Engineer: The target is a creatinase N-terminal domain-containing protein from Pseudoalteromonas, possibly just one domain of it. The site spans helices, strands and loops, and the binder is an antibody Fv, numbered sequentially along each chain rather than by an antibody scheme.

Target: MLRSELKNELDQNHMDAVILSYADSNHYLAGGLDALGNYHLLTDRQGKTMTYNSLREAELVLAELGATQATFDMETAYDEMIGNVSDGHCRFVMPLNKETL

Starting design: VH: QVQLVQSGAEVKKPGASVKVSCKASGYTSTSPELHWVRQAPGQGLEWMGETILDSFFATYNEKFKGKATMTRDTSTSTAYMELSSLRSEDTAVYYCTIEDYLLHSLDYWGQGTLVTVSS VL: DIVMTQTPLSLSVTPGQPASISCRSSQSLQHSDGKTLLEWYLQKPGQSPKLLIYKASDRESGVPDRFSGSGSGTGFTLKISRVEAEDVGVYYCFQTLYQPYTFGGGTKLEIK

Co-folded model of the target and the binder:
Amino acid sequence: MLRSELKNELDQNHMDAVILSYADSNHYLAGGLDALGNYHLLTDRQGKTMTYNSLREAELVLAELGATQATFDMETAYDEMIGNVSDGHCRFVMPLNKETL
Amino acid sequence: QVQLVQSGAEVKKPGASVKVSCKASGYTSTSPELHWVRQAPGQGLEWMGETILDSFFATYNEKFKGKATMTRDTSTSTAYMELSSLRSEDTAVYYCTIEDYLLHSLDYWGQGTLVTVSS
Amino acid sequence: DIVMTQTPLSLSVTPGQPASISCRSSQSLQHSDGKTLLEWYLQKPGQSPKLLIYKASDRESGVPDRFSGSGSGTGFTLKISRVEAEDVGVYYCFQTLYQPYTFGGGTKLEIK
Repeated sequence: MLRSELKNELDQNHMDAVILSYADSNHYLAGGLDALGNYHLLTDRQGKTMTYNSLREAELVLAELGATQATFDMETAYDEMIGNVSDGHCRFVMPLNKETL
Repeated sequence: QVQLVQSGAEVKKPGASVKVSCKASGYTSTSPELHWVRQAPGQGLEWMGETILDSFFATYNEKFKGKATMTRDTSTSTAYMELSSLRSEDTAVYYCTIEDYLLHSLDYWGQGTLVTVSS
Repeated sequence: DIVMTQTPLSLSVTPGQPASISCRSSQSLQHSDGKTLLEWYLQKPGQSPKLLIYKASDRESGVPDRFSGSGSGTGFTLKISRVEAEDVGVYYCFQTLYQPYTFGGGTKLEIK
């Protein structure tokens, strides 16, 4: 989806902001997660999925679109998952903005 | 106020390993980003990698894959970095540093832990 | 990896005089969203590094206004309008657009 479309979905609380990462990768994907559990990744105007070169870049893209937090969905190394039954992913929520006092 | 308190200096022989701890307190984020940075004597700063303190996520500077292992204990808000197969080139001050929020990258730094590797 | 090249390697400045430190990156640090992920740190003798400037030009809270950052693309400058004795130390630029994150080699500032 385009940045403007994601911004509208975030403003209406129709989606949660999401960052995706793959194991052993230095790049990230960003987008929205809908109530049905489907990912809607940011694309350029030709429909090509945008990739980001650092965690910080991906975080700032979503913060600029108005997200105050993001769900981070990470493909994990097996060593860090010893003893757990999982799909190989670590999911957690990150704040994107410093609280103003 | 955010505080990072690191374990004390270590003297090790070549081939040994060391585990540096970094206890974090006073942060407001539920999932703060913690980085490890090294500084060899008389040299500049090198970014080693980052972890998210309350998760299993870690990403490494490729230079340090196989040398460094970053872990954590969520019950004590403590990050760890283990250095394996120590060599004299691993002699450095090792800093932990935290990004609590965006826009202020490495806001808060530990005091540093000197690791000396000598025969 | 992105190479960050700082010049000069060291400088000596008479108190009250200006100082200028340059940092050049091997690739543009400006994302298509207009962000510039370039920071400046000061490490005073015997201390941990301390953030001075982020996003190339924004001063961190508590940093004196005699410090200013500028630049875009591949070329960046830290200026100190009037150097004081407390400004002694090593200055590092740092980029967070590309992983691995990389520091410049450092610039040592001394008082003449």

Analyst: Every structure and binding outcome here is a computational estimate, and none has been measured. Each design is built on the running best and compared with it, beginning with the starting Fv.

Engineer: What does heavy-chain F56Y + light-chain Y98T do?

Analyst: Predicted affinity falls sharply. Heavy-chain Phe56 in CDR-H2 only grazes target Cys90, while light-chain Tyr98 in CDR-L3 rests against target Asn53. The pair adds a hydroxyl to one ring and removes the other ring, but the design cannot be placed reliably on the target, and neither substitution can be blamed alone.

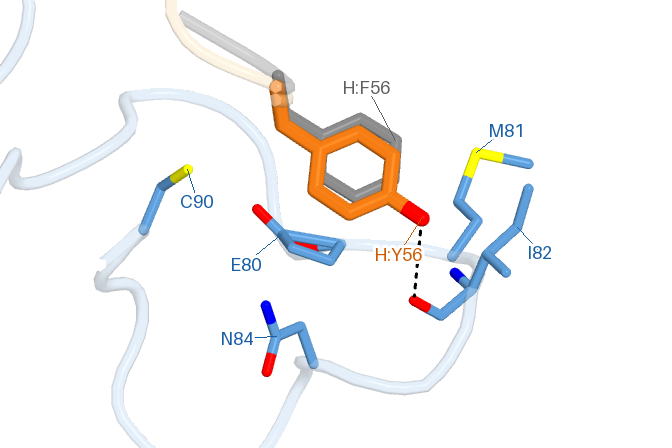
Heavy-chain F56Y, with the old side chain gray, the new one orange, and target residues including Met81, Ile82 and Cys90 blue. Dashes in these pictures mark polar contacts in a single prediction; the text follows the consensus of the predictions, so the two can differ.

Engineer: And heavy-chain F57L?

Analyst: It is predicted to be severely damaging. This CDR-H2 phenylalanine lies against a hydrophobic patch of target Leu55, Met74 and Phe92. With leucine, no dependable binding arrangement emerges, which suggests that the patch needs the ring's breadth as well as its hydrophobicity.

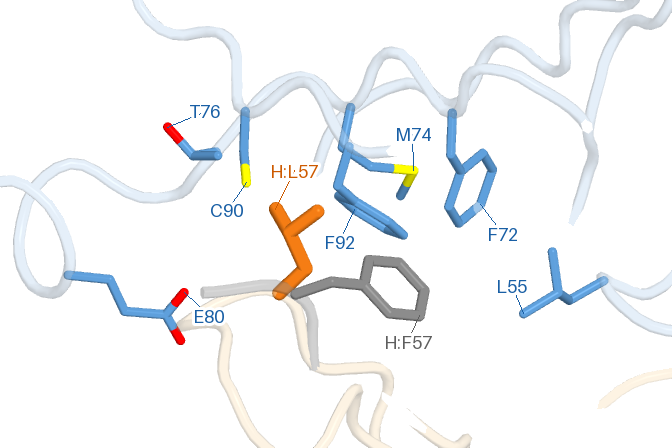
Heavy-chain F57L laid onto the earlier pose, with target Leu55, Met74 and Phe92.

Engineer: How about light-chain S32V + Q99R?

Analyst: Predicted affinity drops steeply. Ser32 in CDR-L1 hardly reaches target Arg3, but Gln99 in CDR-L3 hydrogen-bonds to target Tyr28 and the backbones of Asn53 and Leu55. A longer, charged arginine may not fit that network, though the new pose is uncertain and the valine could contribute.

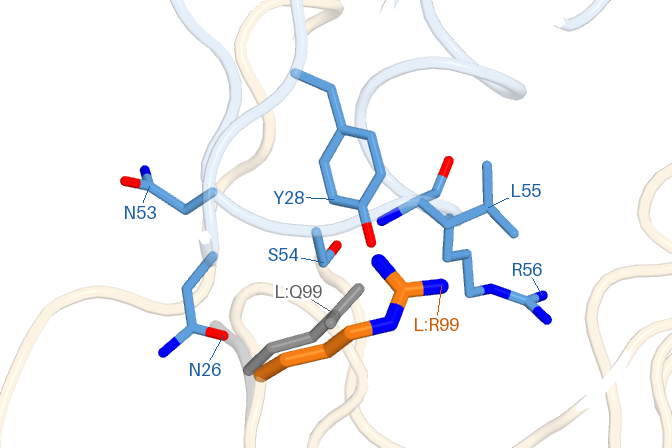
Light-chain Q99R overlaid on the earlier pose, with target Tyr28, Asn53 and Leu55.

Engineer: What comes of light-chain D33M + T96W?

Analyst: A large loss of predicted affinity. Asp33 in CDR-L1 forms a salt bridge with target Arg3 while sitting near the like-charged Glu64. Thr96 in CDR-L3 touches target Arg56, and its backbone hydrogen-bonds to target Ser54. Methionine cannot make the bridge and tryptophan may be too bulky, but there is no trustworthy pose to support either explanation.

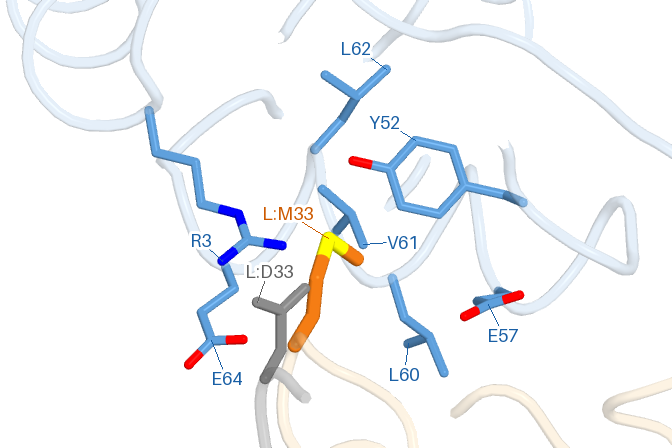
Light-chain D33M placed on the earlier pose, with target Arg3, Leu60 and Glu64.

Engineer: How does heavy-chain I52T fare?

Analyst: It is predicted to be very damaging. Ile52 in CDR-H2 nestles against target Phe92 and Met94. The smaller, more polar threonine probably covers those nonpolar side chains poorly, although its own contacts cannot be assigned with confidence.

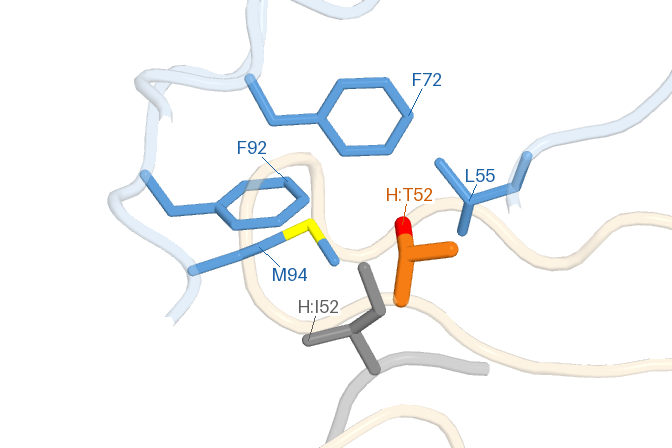
Heavy-chain I52T superimposed on the earlier pose, with target Phe92 and Met94.

Engineer: What about heavy-chain S105F?

Analyst: It is predicted to be tolerated, with affinity about unchanged. Ser105 in CDR-H3 hydrogen-bonds to target Arg56, and phenylalanine leans against that arginine instead. The packing may offset the lost bond. The starting design remains the running best.

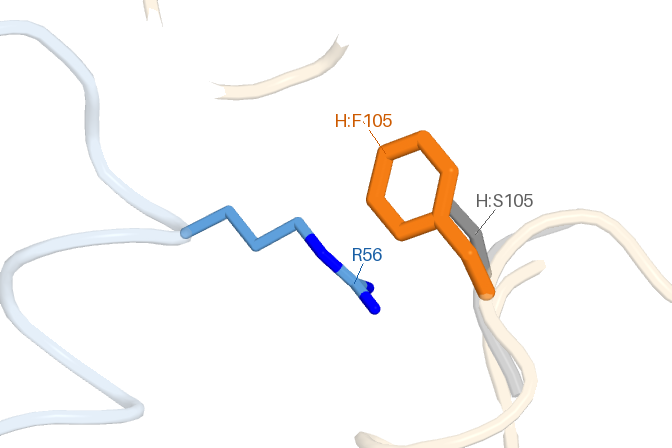
Heavy-chain S105F beside target Arg56.

Engineer: And heavy-chain S31L + light-chain T96F?

Analyst: Predicted affinity falls a long way. Heavy-chain Ser31 in CDR-H1 hydrogen-bonds to the backbone of target Val93, which a leucine side chain cannot do. Light-chain Thr96 again gives way to a large ring beside target Arg56. Either could matter, and the new complex is too uncertain to interpret.

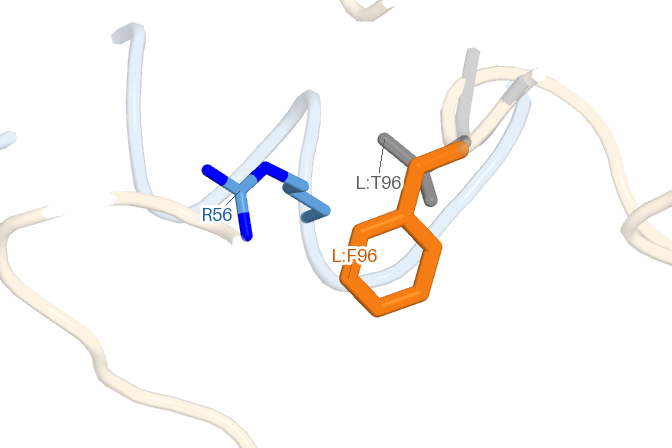
Light-chain T96F laid onto the earlier pose, with target Arg56.

Engineer: What happens with heavy-chain F57A + light-chain L37I?

Analyst: The pair is predicted to be highly damaging. Alanine strips the heavy-chain ring from the hydrophobic patch, while isoleucine changes the branching of a CDR-L1 residue touching target Arg56, Glu57 and Leu60. No reliable pose results. Ring loss would fit the heavy-chain F57L outcome, but this design does not isolate it.

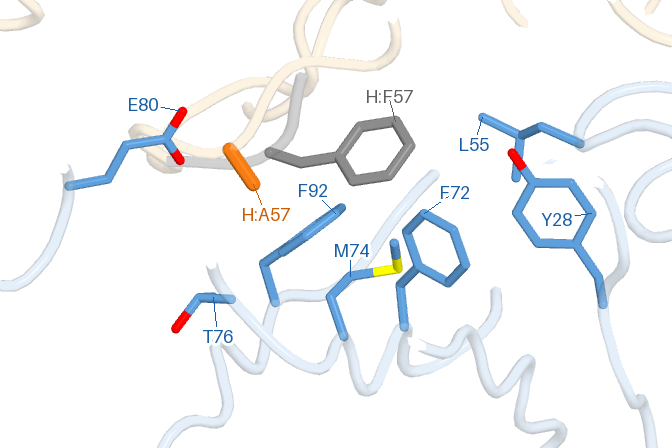
Heavy-chain F57A overlaid on the earlier pose, with target Leu55, Met74 and Phe92.

Engineer: How does heavy-chain E33M compare?

Analyst: Predicted affinity falls. Glu33 in CDR-H1 touches target Met94 and lies close to target Glu59. Methionine would remove that apparent repulsion, so the old contacts do not explain the loss, and the new ones are uncertain.

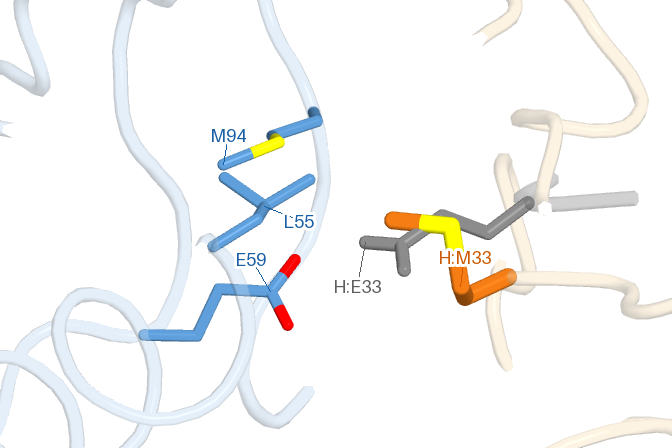
Heavy-chain E33M with target Leu55, Glu59 and Met94.

Engineer: And light-chain D33V?

Analyst: It is predicted to be advantageous, and this design becomes the running best. Valine gives up the salt bridge to target Arg3, but removes a negative charge near target Glu64 and settles against both that residue and Leu60. Relieved repulsion and nonpolar contact with the helix plausibly outweigh the bridge. Methionine also removed the charge, but its pairing with light-chain T96W hides its own effect.

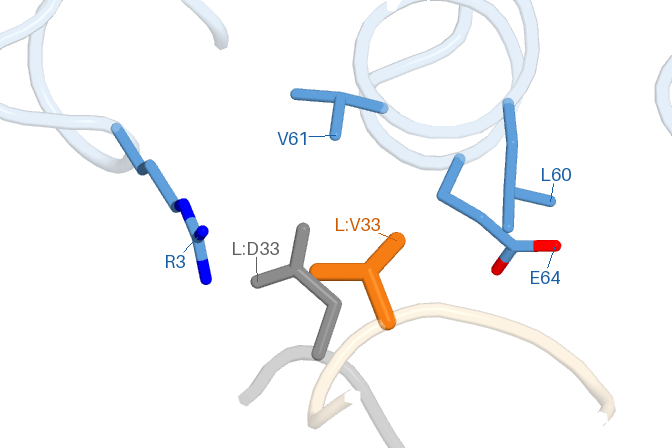
Light-chain D33V with target Arg3, Leu60, Val61 and Glu64.

Engineer: What does heavy-chain I52W + light-chain H31N do?

Analyst: Predicted affinity falls sharply. Heavy-chain Trp52 keeps target Phe92 but trades Met94 for Leu55. In CDR-L1, Asn31 still touches target Glu57 but lacks the hydrogen bond histidine makes to it. The large indole may suit the patch poorly, though the two effects are not separated.

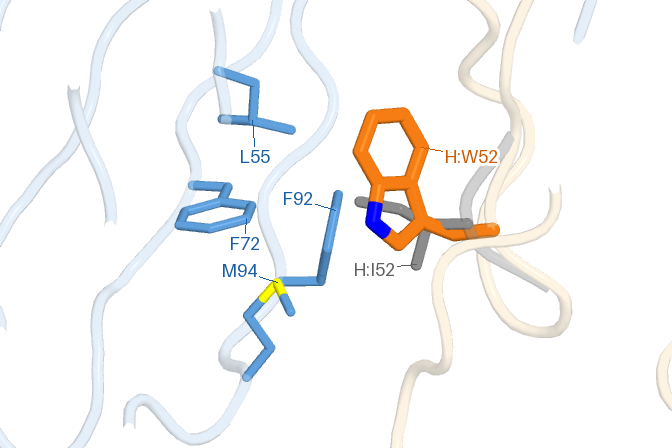
Heavy-chain I52W with target Leu55, Phe72, Phe92 and Met94.

Engineer: What about heavy-chain E99D + light-chain H31S?

Analyst: Predicted affinity rises, and both join light-chain D33V in the running best. In CDR-H3, the shorter Asp99 retains the salt bridge to target Arg56 and, unlike glutamate, avoids the negative charge of target Glu59. Light-chain Ser31 loses the hydrogen bond to target Glu57 and merely brushes Leu60. Elsewhere, heavy-chain Phe56 gains contact with target Ile82, and heavy-chain Tyr101 with target Lys98. Reduced repulsion is a plausible cause, but the credit belongs to the pair.

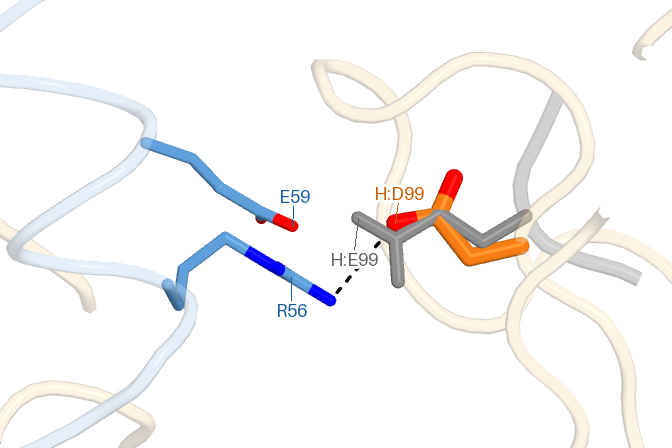
Heavy-chain E99D with target Arg56 and Glu59.

Engineer: How does heavy-chain E33Q + Y101D fare?

Analyst: It is predicted to be damaging. Gln33 replaces the charge conflict with target Glu59 by a hydrogen bond. In CDR-H3, Asp101 hydrogen-bonds to target Asn97, but the tyrosine's packing against target Lys98 is gone. Heavy-chain Thr59 also loses its bond to the target Ser25 backbone. These losses may outweigh the gains, which include extra contacts for heavy-chain Phe57 and Leu102.

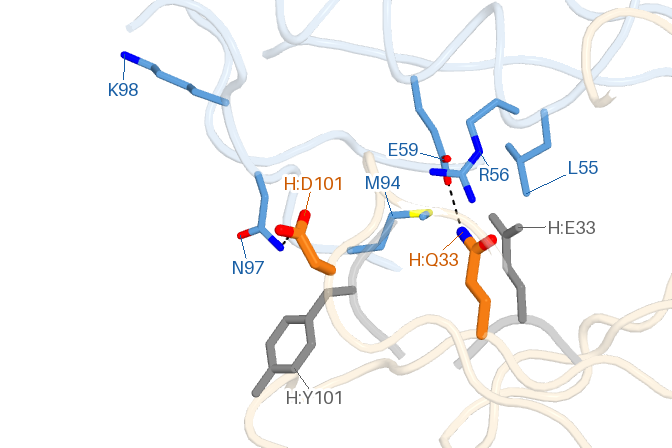
Heavy-chain E33Q + Y101D with target Glu59, Asn97 and Lys98.

Engineer: And light-chain S32M + Y101F?

Analyst: Predicted affinity drops greatly. In the running best, Ser32 hydrogen-bonds to target Arg3 through both side chain and backbone. Methionine instead reaches target Met50 and Tyr52, with a backbone bond to Glu57. In CDR-L3, Phe101 still touches target Ser54 but lacks the hydroxyl that bonds to the Arg56 backbone. The heavy-chain Thr59 bond also goes, so the new packing seems a poor exchange for these polar links.

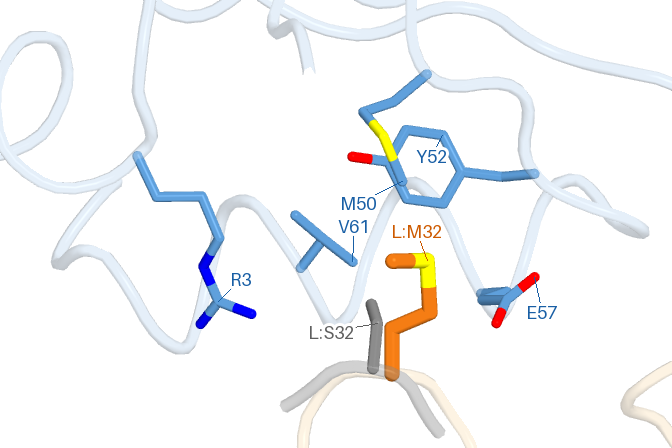
Light-chain S32M with target Arg3, Met50, Tyr52 and Glu57.

Engineer: What comes of heavy-chain E33Y?

Analyst: It is predicted to be severely damaging. Locally, tyrosine looks attractive, hydrogen-bonding to target Glu59 and touching Leu55 and Met94. Some contacts appear elsewhere too, but heavy-chain Tyr101 leaves target Lys98, and heavy-chain Thr59 and light-chain Gln99 both lose the target Ser25 backbone. Accommodating the ring may shift the wider interface.

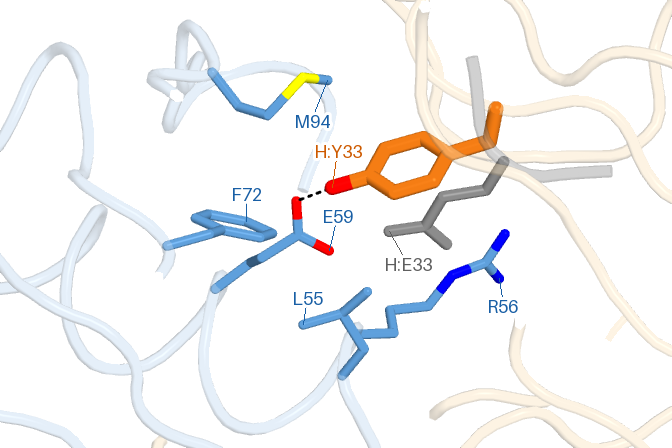
Heavy-chain E33Y with target Leu55, Glu59 and Met94.

Engineer: How about heavy-chain E50Q + F57L?

Analyst: Predicted affinity falls. Position 50 in CDR-H2 only skims target Leu55 with either side chain. Leu57 keeps target Met74 and picks up Thr76, but gives up the ring's contacts with Tyr28 and Phe92. The bonds to target Ser25 and the contact with Ile82 disappear too. This again fits a preference for phenylalanine, though E50Q may play a part.

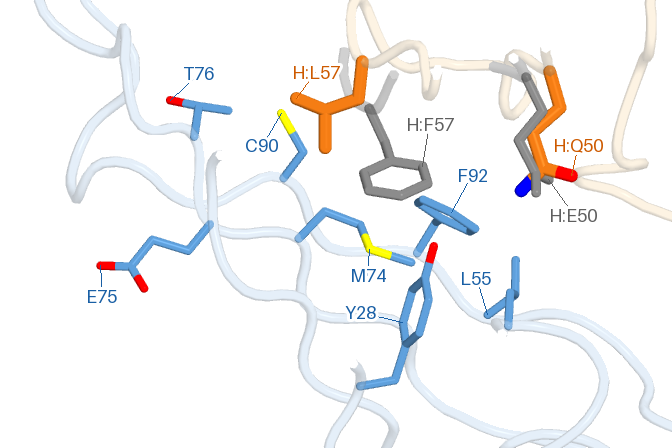
Heavy-chain E50Q + F57L with target Tyr28, Leu55, Met74, Thr76 and Phe92.

Engineer: And heavy-chain I52Y?

Analyst: Predicted affinity falls steeply. Isoleucine in the running best touches target Phe72, Phe92 and Met94, whereas tyrosine misses Phe72. The bonds to target Ser25 are lost, although the light chain gains others to target Glu57 and Asn26. Together with threonine and tryptophan, this suggests a position suited to a medium-sized aliphatic side chain.

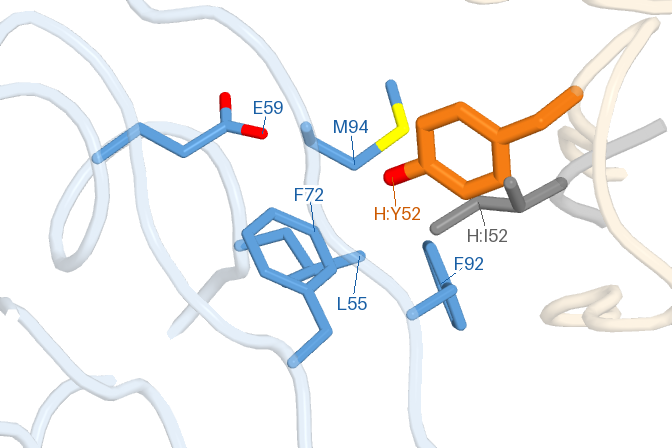
Heavy-chain I52Y with target Phe72, Phe92 and Met94.

Engineer: Which design is best overall?

Analyst: The one carrying heavy-chain E99D + light-chain H31S + light-chain D33V. Its predicted affinity is far above the start, and its interface is modelled with confidence.

Final design: VH: QVQLVQSGAEVKKPGASVKVSCKASGYTSTSPELHWVRQAPGQGLEWMGETILDSFFATYNEKFKGKATMTRDTSTSTAYMELSSLRSEDTAVYYCTIDDYLLHSLDYWGQGTLVTVSS VL: DIVMTQTPLSLSVTPGQPASISCRSSQSLQSSVGKTLLEWYLQKPGQSPKLLIYKASDRESGVPDRFSGSGSGTGFTLKISRVEAEDVGVYYCFQTLYQPYTFGGGTKLEIK

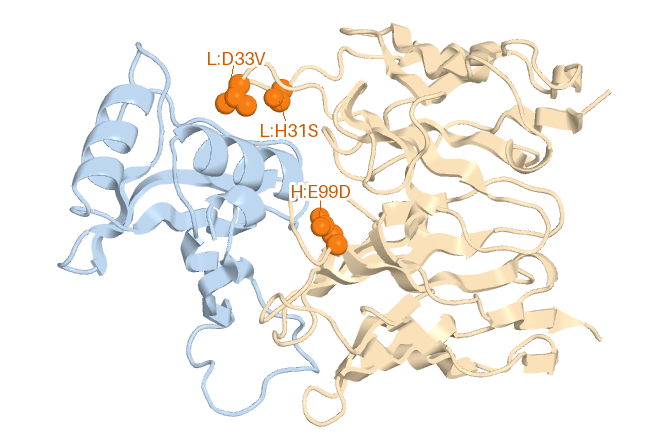
The whole final complex, with the target pale blue, the binder pale orange and the side chains that differ from the start as orange spheres.

Engineer: So what does this target want from a binder?

Analyst: The predictions favor closely fitted hydrophobic side chains on the target's strands: heavy-chain Ile52 and Phe57 over target Phe72, Met74, Phe92 and Met94. At the helix, they favor acids that reach target Arg56, namely heavy-chain Asp99 and light-chain Glu39, and a small nonpolar residue at light-chain 33 beside target Leu60 and Glu64. They also favor keeping the hydrogen bonds of light-chain Ser32, Gln99 and Tyr101, and the heavy-chain Tyr101 ring against target Lys98, although that evidence comes from paired substitutions.

They disfavor shrinking heavy-chain Phe57, making heavy-chain Ile52 polar or aromatic and, less certainly, putting large rings at light-chain 96. Easing repulsion from the target's glutamates appears useful only where the surrounding fit survives: every design replacing heavy-chain Glu33 loses predicted affinity, even when it gains a hydrogen bond.